The target is an AlpA family phage regulatory protein from Duganella, and the sequence shown may be one domain of it.

Target sequence: MTTRPLTTKELLTPGRVLILRPQLLQKVPLSVRTIHDMEKRGEFPKHFTISPTKVAWDLAEVDAWIAERKASSGQARRPGHKKASS

Starting binder, a minibinder of 93 residues: SEAELEARIAELVESEEFVNRLFDQTYYIIMDKVYEKYGDKAIDKVSDGELYNLIRQYFRENLHQFVRAFLLDAREERRERRAAKKKKKKKNQ

The two are predicted to dock like this:
């Protein structure tokens, strides 16, 4: 462990906000299995176990992931662009 | 006490509303445990329905433990809130 555990107050401070599963689903409407598989491949922000019964994601990381996906999707969907090269 | 904790667990496991909420809350934790138990390759081959059933089975087999963890987490959070109030009061003197 390279960092100390964050307190509940620190987790709720502006600049580090955690979201739970319902908030994640509203922002990223993918199945829980798809999200889990993407985490395992390093393609989605990893969840944190914040208690023995709760998991959470870093909101800033999720928003960054959304922004990256929007940029990539727009580029890949341009008319005349060859997608078969991948 | 342990006896009071066990009585509260017994009460909560009979509450369908609570159990359903706890299952939803613990779903990702259980998914991690299912992957750890069977391995990524095996789980990658099962259907979404079969994975859901494995997760449900794990939850039901460990329901008492999940309810216990929930109650202990809530108790620890209460102690931290009380400690923070004492620190704030001492700082204000």
């Amino acid at each position: 462990m390279t960092t100390r555990p964050l307190t509940t107050k620190e987790l709720l401070t502006p600049g580090r906000v955690l979201i739970l599963r319902p908030q994640l689903l509203q922002k990223v409407p993918l199945s829980v299995r798809t999200i889990h598989d993407m985490e395992k491949r390093g393609e989605f922000p990893k969840h944190f176990t914040i208690s023995p019964t709760k998991v959470a994601w870093d909101l800033a990381e999720v928003d960054a992931w959304i922004a990256e996906r929007k940029a990539s999707s727009g580029q890949a969907r341009r008319p005349g662009h060859k997608k078969a090269s991948s | 006490s342990e006896a009071e904790l066990e009585a509260r667990i017994a009460e909560l496991v009979e509450s369908e509303e609570f159990v359903n909420r706890l299952f939803d809350q613990t779903y990702y934790i259980i998914m991690d445990k299912v992957y750890e138990k069977y391995g990524d390759k095996a789980i990658d081959k099962v259907s979404d329905g079969e994975l859901y059933n494995l997760i449900r089975q794990y939850f039901r087999e460990n329901l008492h433990q999940f309810v216990r963890a929930f109650l202990l987490d809530a108790r620890e959070e209460r102690r931290e809130r009380r400690a923070a109030k004492k620190k704030k009061k001492k700082k204000n003197q």

Every structure described here, and every rise, fall or absence of change in binding, is a computational estimate and not a laboratory measurement.

We begin with three mutations to the starting binder, all in helix 2: proline in place of Leu22, tryptophan in place of Tyr28 and glutamine in place of Met31. It would seem that this combination leaves predicted affinity for the target where it was, so the starting design remains the current lead. Tyr28 packs on the target's Val32, Ile35, His36, Val55 and Trp57. Tryptophan keeps all of these and adds Arg21 and His47, with a hydrogen bond to His47. Met31 packs on Val32 and His36, whereas glutamine keeps only His36. Residue 22 has no steady contact before or after. One plausible reading is that a large aromatic side chain suits position 28 either way, with any gain there offset elsewhere.

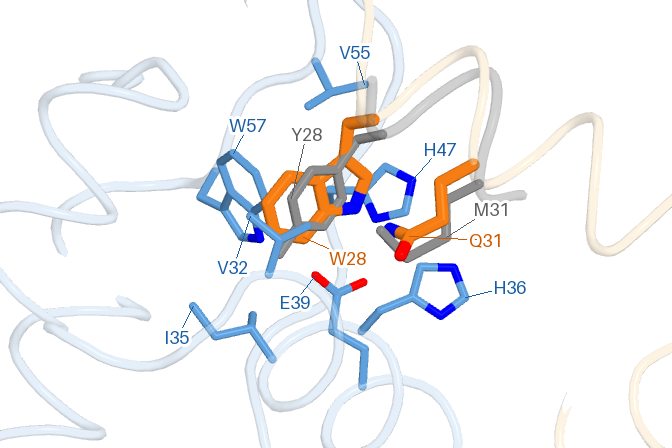
Tryptophan in place of Tyr28 and glutamine in place of Met31, with the old side chains in gray, the new ones in orange and target residues including Val32, His36, His47 and Trp57 in blue. Each close-up shows one of several predicted models, with close polar atoms joined by dashes; the text follows the consensus of the predictions, so the two can differ.

The next variant also changes helix 2, with glutamate in place of Gln25, glutamine in place of Thr26 and glycine in place of Tyr28. Taken alone, this variant may well bind the target less tightly than the current lead, according to the prediction, and it is set aside. In the lead, the Gln25 side chain hydrogen-bonds to the target's Thr53, both side chain and backbone, and packs on Thr53 and Lys54. Thr26 also packs on Thr53, and Tyr28 covers the patch around Val32 and Trp57. The model finds no reliable placement for the variant, so its new contacts cannot be read. Glycine has no side chain to fill the space Tyr28 occupied, which probably contributes, but the three mutations are not separated.

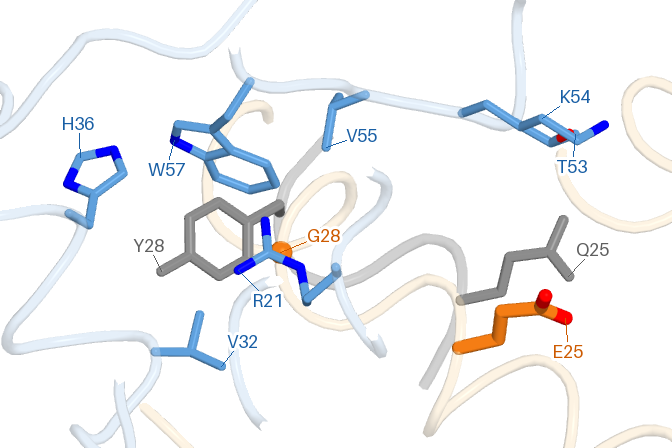
Glycine in place of Tyr28 and glutamate in place of Gln25, shown near target residues Val32, His36, Thr53, Lys54 and Trp57.

Now take isoleucine in place of Tyr28, glutamine in place of Asp48 and tyrosine in place of Ala69, the last two in helix 4. If these mutations are made, the binder is predicted to bind the target equally well, and the current lead is unchanged. Isoleucine still packs on the target's Val32, Val55 and Trp57; it gives up Ile35 and His36 but reaches Arg21 and His47. Asp48 forms a salt bridge with the target's Arg33, and glutamine, being uncharged, leaves only a faint contact. Residue 69 packs on Pro52 in both forms, and the binder's Asp73 gains a hydrogen bond to Thr53. It may be that a greasy side chain at 28 does much of what the aromatic one did.

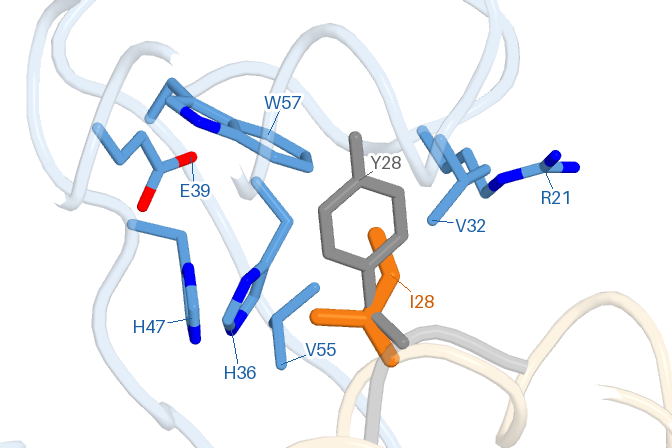
Isoleucine in place of Tyr28, shown with target residues Arg21, Val32, His36, His47, Val55 and Trp57.

Two neighbors in helix 2 come next: lysine in place of Tyr28 and glutamate in place of Ile29. On the matter of this pair, predicted binding suffers badly, and the lead stands. Tyr28 lies over the target's Val32, Ile35, His36, Val55 and Trp57, while Ile29 packs on Thr53, Lys54 and Val55. The model cannot place the variant dependably, so no replacement contacts can be described. The likely reason is that both mutations put a charge where the side chain had faced a largely nonpolar surface. Which of the two costs more is unknown.

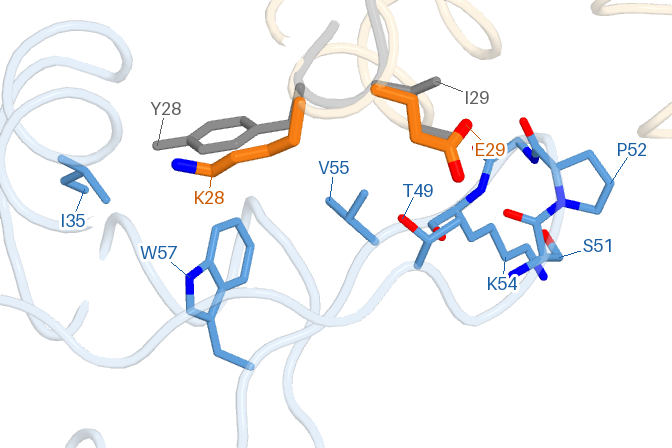
Lysine in place of Tyr28 and glutamate in place of Ile29, with the variant laid onto the earlier design's pose near target residues Ile35, Thr53, Lys54, Val55 and Trp57.

Consider valine in place of Tyr28, together with leucine in place of Val46 in the loop before helix 4. It would seem that this pair leaves predicted affinity for the target higher, and both mutations are carried forward into a new current lead. Yet valine touches less than tyrosine did: it packs on the target's His47 and Val55, and the contacts with Val32, Ile35, His36 and Trp57 are gone. Residue 46 hydrogen-bonds to Arg33 through its own backbone, before and after, so its side chain is not what makes that bond. The listed contacts do not explain the gain, and the credit cannot be divided between the two.

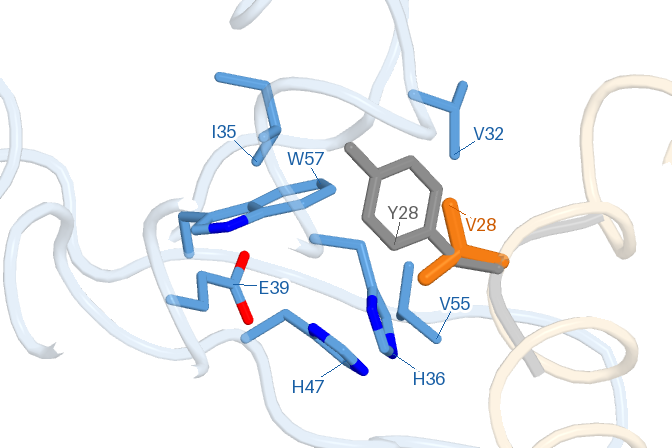
Valine in place of Tyr28, shown with target residues Val32, His36, His47, Val55 and Trp57.

From this lead, the next variant has serine in place of Ile29 in helix 2 and methionine in place of Asp73 in helix 4. Taken alone, it may well bind the target far less tightly than the current lead, by prediction, and it is not kept. Ile29 packs on the target's Thr53, Lys54 and Val55; serine makes only slight contact with Val55. Asp73 hydrogen-bonds to Ser51, and methionine merely packs there. Gln25 also loses its side-chain hydrogen bond to the backbone of Thr53. A small polar side chain in place of a greasy one, and a greasy one in place of a charged one, probably both fit their surroundings less well.

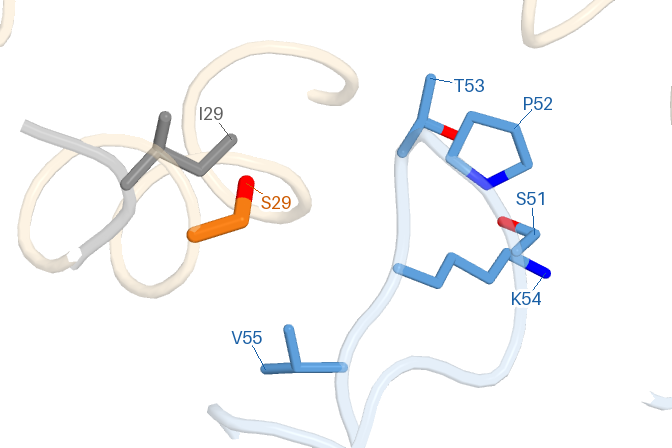
Serine in place of Ile29, shown with target residues Ser51, Pro52, Thr53, Lys54 and Val55.

Serine in place of Ile29 returns, this time with tryptophan in place of Ala69 in helix 4. If these mutations are made, the binder is predicted to bind the target worse, so the lead is retained. Serine again has only glancing contact, here with the target's Pro52, Thr53 and Val55. Tryptophan packs on Pro52 and Thr53, which Ala69 scarcely reaches. Meanwhile Gln25 loses its packing on Thr53 and its hydrogen bond to that residue's backbone. The added aromatic surface apparently does not make up for what is lost, and the shared serine is a reasonable suspect in both variants.

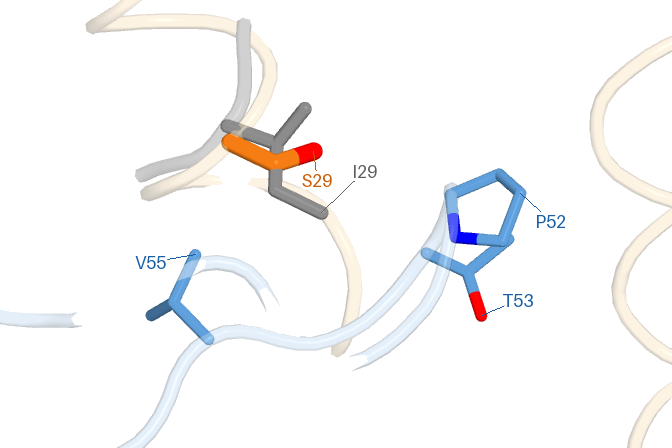
Serine in place of Ile29, with the old binder laid onto the new pose beside target residues Pro52, Thr53 and Val55.

The following variant has alanine in place of Gln25 in helix 2, with asparagine in place of Ala69 and methionine in place of Phe70, both in helix 4. On the matter of these three mutations, predicted binding suffers, and the current lead stays. Gln25 hydrogen-bonds to the side chain and backbone of the target's Thr53 and packs on Thr53 and Lys54. Alanine cannot form side-chain hydrogen bonds, and it retains only a trace of contact with Thr53. Asparagine packs on Pro52, and residue 70 stays at the margin of Thr53 either way. The loss at 25 is the clearest change, though not proven to be the cause.

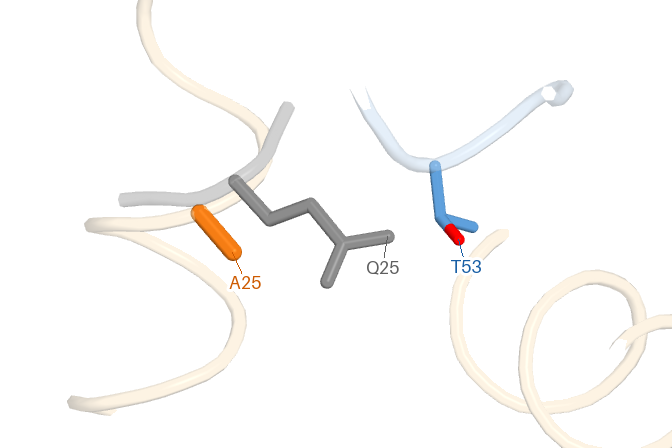
Alanine in place of Gln25, with the old binder laid onto the new pose beside the target's Thr53.

Gln25 is mutated again, now to glutamate, with phenylalanine in place of Leu51 in helix 4. It would seem that this pair leaves predicted affinity for the target lower, and neither mutation is adopted. Glutamate packs on the target's Lys54 but loses the hydrogen bonds and packing at Thr53. Residue 51 packs on Arg33 as leucine and as phenylalanine. An opposite charge near Lys54 might look attractive, but it seems not to repay the lost contacts with Thr53.

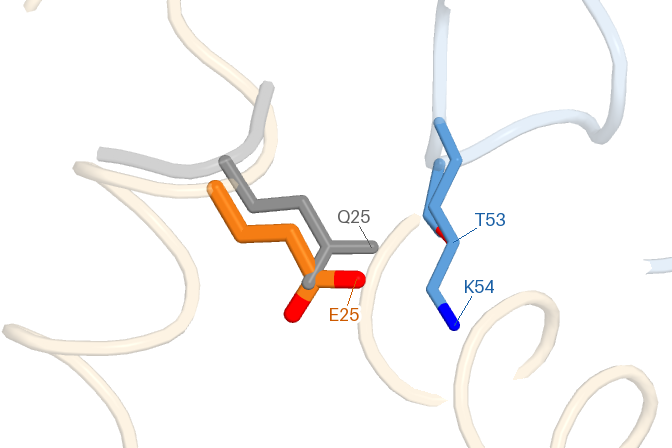
Glutamate in place of Gln25, with the old binder laid onto the new pose beside target residues Thr53 and Lys54.

Next come valine in place of Thr26 in helix 2 and tryptophan in place of Phe66 in helix 4. Taken alone, this variant may well bind the target more tightly than the current lead, by prediction; it becomes the new lead with both mutations. Residue 26 packs on the target's Thr53 before and after, with valine offering a less polar surface. Residue 66 moves from a marginal contact with Thr53 to a marginal one with Pro52. Asp73, itself unchanged, gains packing on Pro52 and a side-chain hydrogen bond to the backbone of Thr53. Those gains may help, but the pair is not separated.

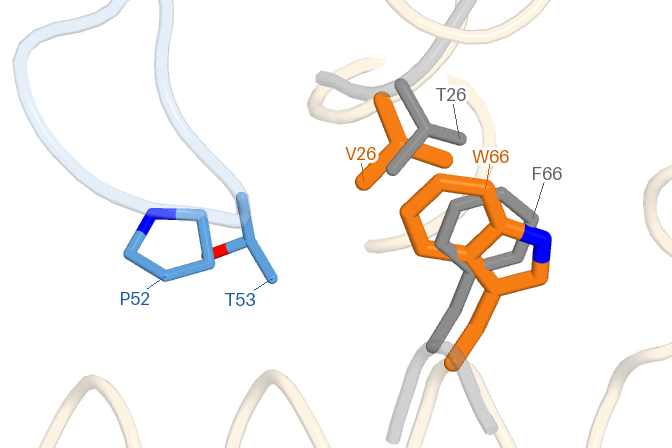
Valine in place of Thr26 and tryptophan in place of Phe66, with the old binder laid onto the new pose beside target residues Pro52 and Thr53.

With that lead in hand, consider isoleucine in place of Tyr27 in helix 2, and phenylalanine in place of Leu51 and alanine in place of Lys91 in helix 4. If these mutations are made, the binder is predicted to bind the target better, and all three join the current lead. Tyr27 packs on the target's Val32; isoleucine packs on Val32 and Arg21. Phenylalanine keeps residue 51 against Arg33, and residue 91 has no steady contact in either form. Elsewhere, Asp44 gains a salt bridge with Lys40 and Tyr52 packs on Val32, while Met31 no longer packs on Arg33. The added contacts are consistent with the gain, without showing which mutation matters most.

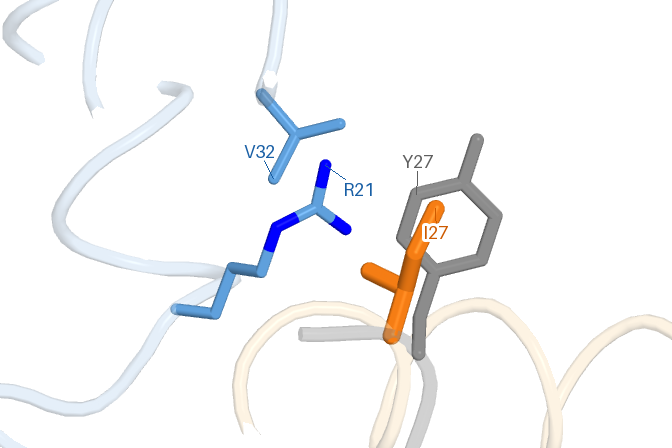
Isoleucine in place of Tyr27, shown with target residues Arg21 and Val32.

Two positions are now revisited, with leucine in place of Val26 and tyrosine in place of Phe51. On the matter of this pair, predicted binding suffers, and the lead is kept. Both new side chains hold the old contacts, leucine with the target's Thr53 and tyrosine with Arg33. The differences appear elsewhere: Asp24 loses its backbone hydrogen bond to Arg21, and Asp44 loses its salt bridge with Lys40, though Met31 again packs on Arg33. The direct contacts do not explain the result; the lost polar contacts may be part of it.

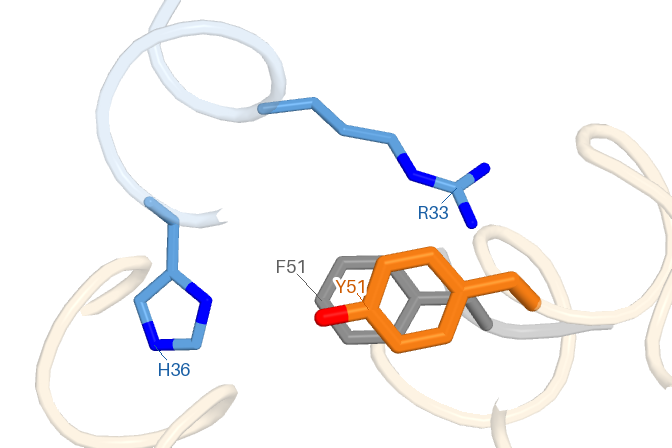
Tyrosine in place of Phe51, shown with target residues Arg33 and His36.

The next variant has lysine in place of Tyr35 in helix 2 and asparagine in place of Phe51 in helix 4. It would seem that this pair leaves predicted affinity for the target far lower, and it is dropped. Tyr35 packs on the target's His36 and Phe51 on Arg33. The model gives no trustworthy position for the variant, so its contacts remain unknown. Both mutations remove an aromatic ring from the interface, which is a probable reason, though the two losses cannot be told apart.

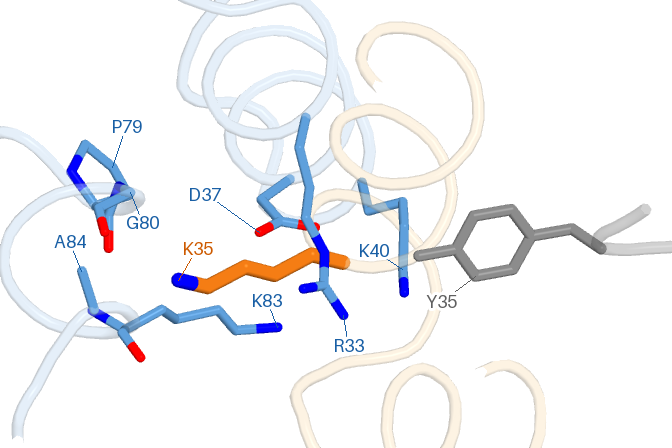
Lysine in place of Tyr35, with the variant laid onto the earlier design's pose near target residues Arg33, Asp37 and Lys40.

Tyrosine now goes in at two places: in place of Ile29 in helix 2 and of Asp48 in helix 4. Taken alone, this variant may well bind the target far less tightly than the current lead, by prediction, so the lead holds. Ile29 packs on the target's Thr53, Lys54 and Val55, whereas tyrosine packs on Thr49, Pro52 and Val55. At 48, the salt bridge with Arg33 gives way to packing on Ser31. Gln25 also loses its hydrogen bond to the Thr53 side chain. Tyrosine is much bulkier than isoleucine and carries no charge to replace that of Asp48, so either mutation could be to blame.

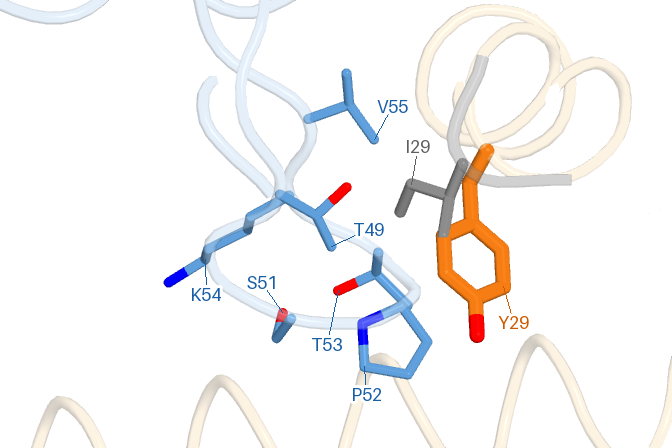
Tyrosine in place of Ile29, shown with target residues Thr49, Pro52, Thr53, Lys54 and Val55.

Helix 2 is mutated again, with lysine in place of Val26 and methionine in place of Ile27. If these mutations are made, the binder is predicted to bind the target far worse, and the lead is unchanged. Lysine still packs on the target's Thr53 and even adds a side-chain hydrogen bond to its backbone. Methionine keeps Val32 but loses Arg21. Around them, Gln25 loses its hydrogen bonds to Thr53 and Asp24 its backbone hydrogen bond to Arg21. The new hydrogen bond seems a poor exchange for those the neighbors give up.

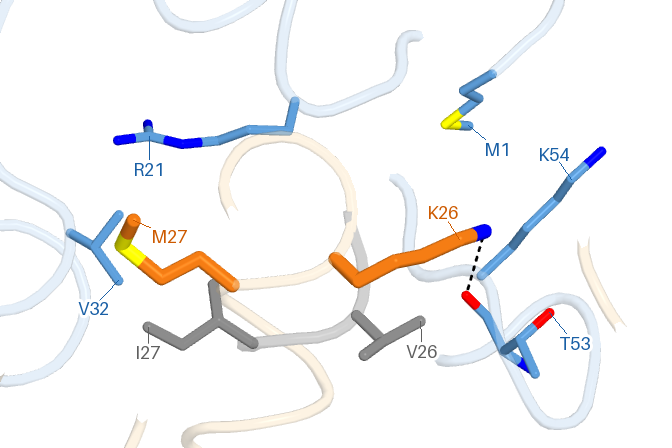
Lysine in place of Val26 and methionine in place of Ile27, shown with target residues Arg21, Val32, Thr53 and Lys54.

Two acidic residues change next: glutamine replaces Asp32 in helix 2 and histidine replaces Asp44 in helix 3. On the matter of this pair, predicted binding suffers, and the lead stays as it is. Asp32 hydrogen-bonds to the target's His47, while glutamine only grazes it. Asp44 forms a salt bridge with Lys40, despite lying close to the like-charged Asp37; histidine has just slight contact with Arg33 and Asp37. Losing the negative charge at 44 removes that salt bridge, a likely part of the cost.

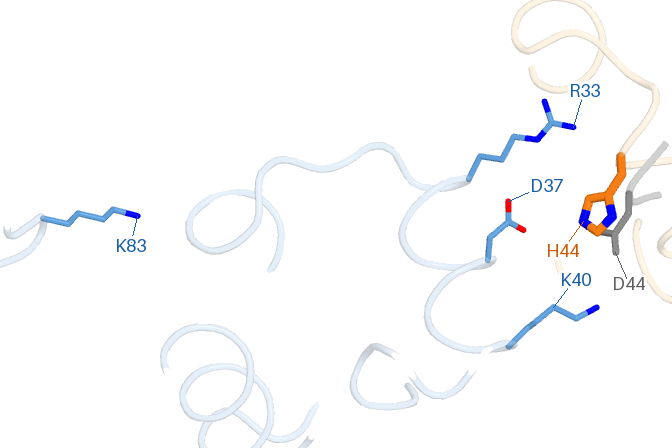
Histidine in place of Asp44, shown with target residues Arg33, Asp37 and Lys40.

Consider lysine in place of Phe70 and serine in place of Asp73, both in helix 4. It would seem that this pair leaves predicted affinity for the target lower, and the current lead is not replaced. Asp73 hydrogen-bonds to the target's Ser51 and to both side chain and backbone of Thr53, and packs on Pro52 and Thr53. Serine is left with only weak contact with these residues. Residue 70 remains at the edge of Thr53 in both forms. The shorter, uncharged side chain at 73 probably accounts for some of the loss, though the lysine cannot be excluded.

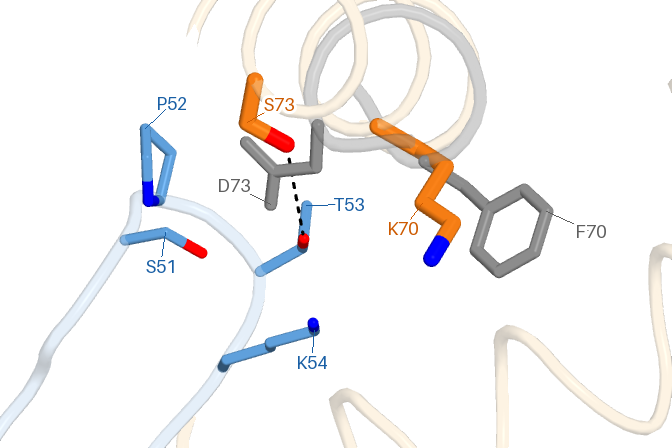
Serine in place of Asp73 and lysine in place of Phe70, shown with target residues Ser51, Pro52, Thr53 and Lys54.

The best design overall is therefore the lead that carries Val26, Ile27, Val28, Leu46, Phe51, Trp66 and Ala91, and it is predicted to bind far better than the starting binder.

Final binder: SEAELEARIAELVESEEFVNRLFDQVIVIIMDKVYEKYGDKAIDKLSDGEFYNLIRQYFRENLHQWVRAFLLDAREERRERRAAKKKKKKANQ

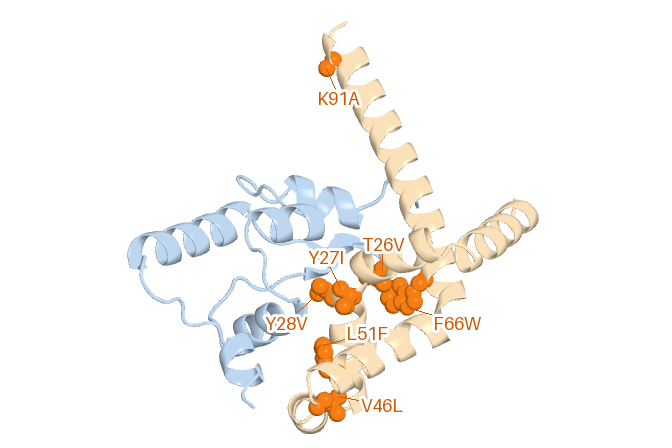
The whole final complex, with the target in pale blue, the binder in pale orange and the side chains that differ from the start as orange spheres.

What, then, does this target want from a binder? The predictions favor a helix 2 with a nonpolar face. Positions 26 and 27 do best as valine and isoleucine, against the target's Thr53 and against Arg21 and Val32. Position 28 accepts tryptophan or isoleucine without loss and appears in an improved design as valine, whereas the variants with glycine or lysine there fare worse. Position 29 is best left as isoleucine, since every variant with serine, glutamate or tyrosine there is predicted to lose.

Polar side chains matter where they have a definite partner. Gln25 should stay to hydrogen-bond with Thr53, as both glutamate and alanine appear only in weaker variants. Asp73 should stay to meet Ser51 and Thr53, and Asp44 is worth keeping for Lys40, as is Asp32 for His47. Asp48 pairs with Arg33, but the evidence there is mixed, because glutamine appears in a variant that holds level. Around Arg33, phenylalanine at 51 looks favorable, and the aromatic ring of Tyr35 is worth keeping beside His36.

What to avoid is charge on the nonpolar face of helix 2, and exchanges that gain one contact while disturbing Gln25 or Asp73. Most of these mutations were made in combination, so each preference is a well-supported suspicion more than an isolated effect.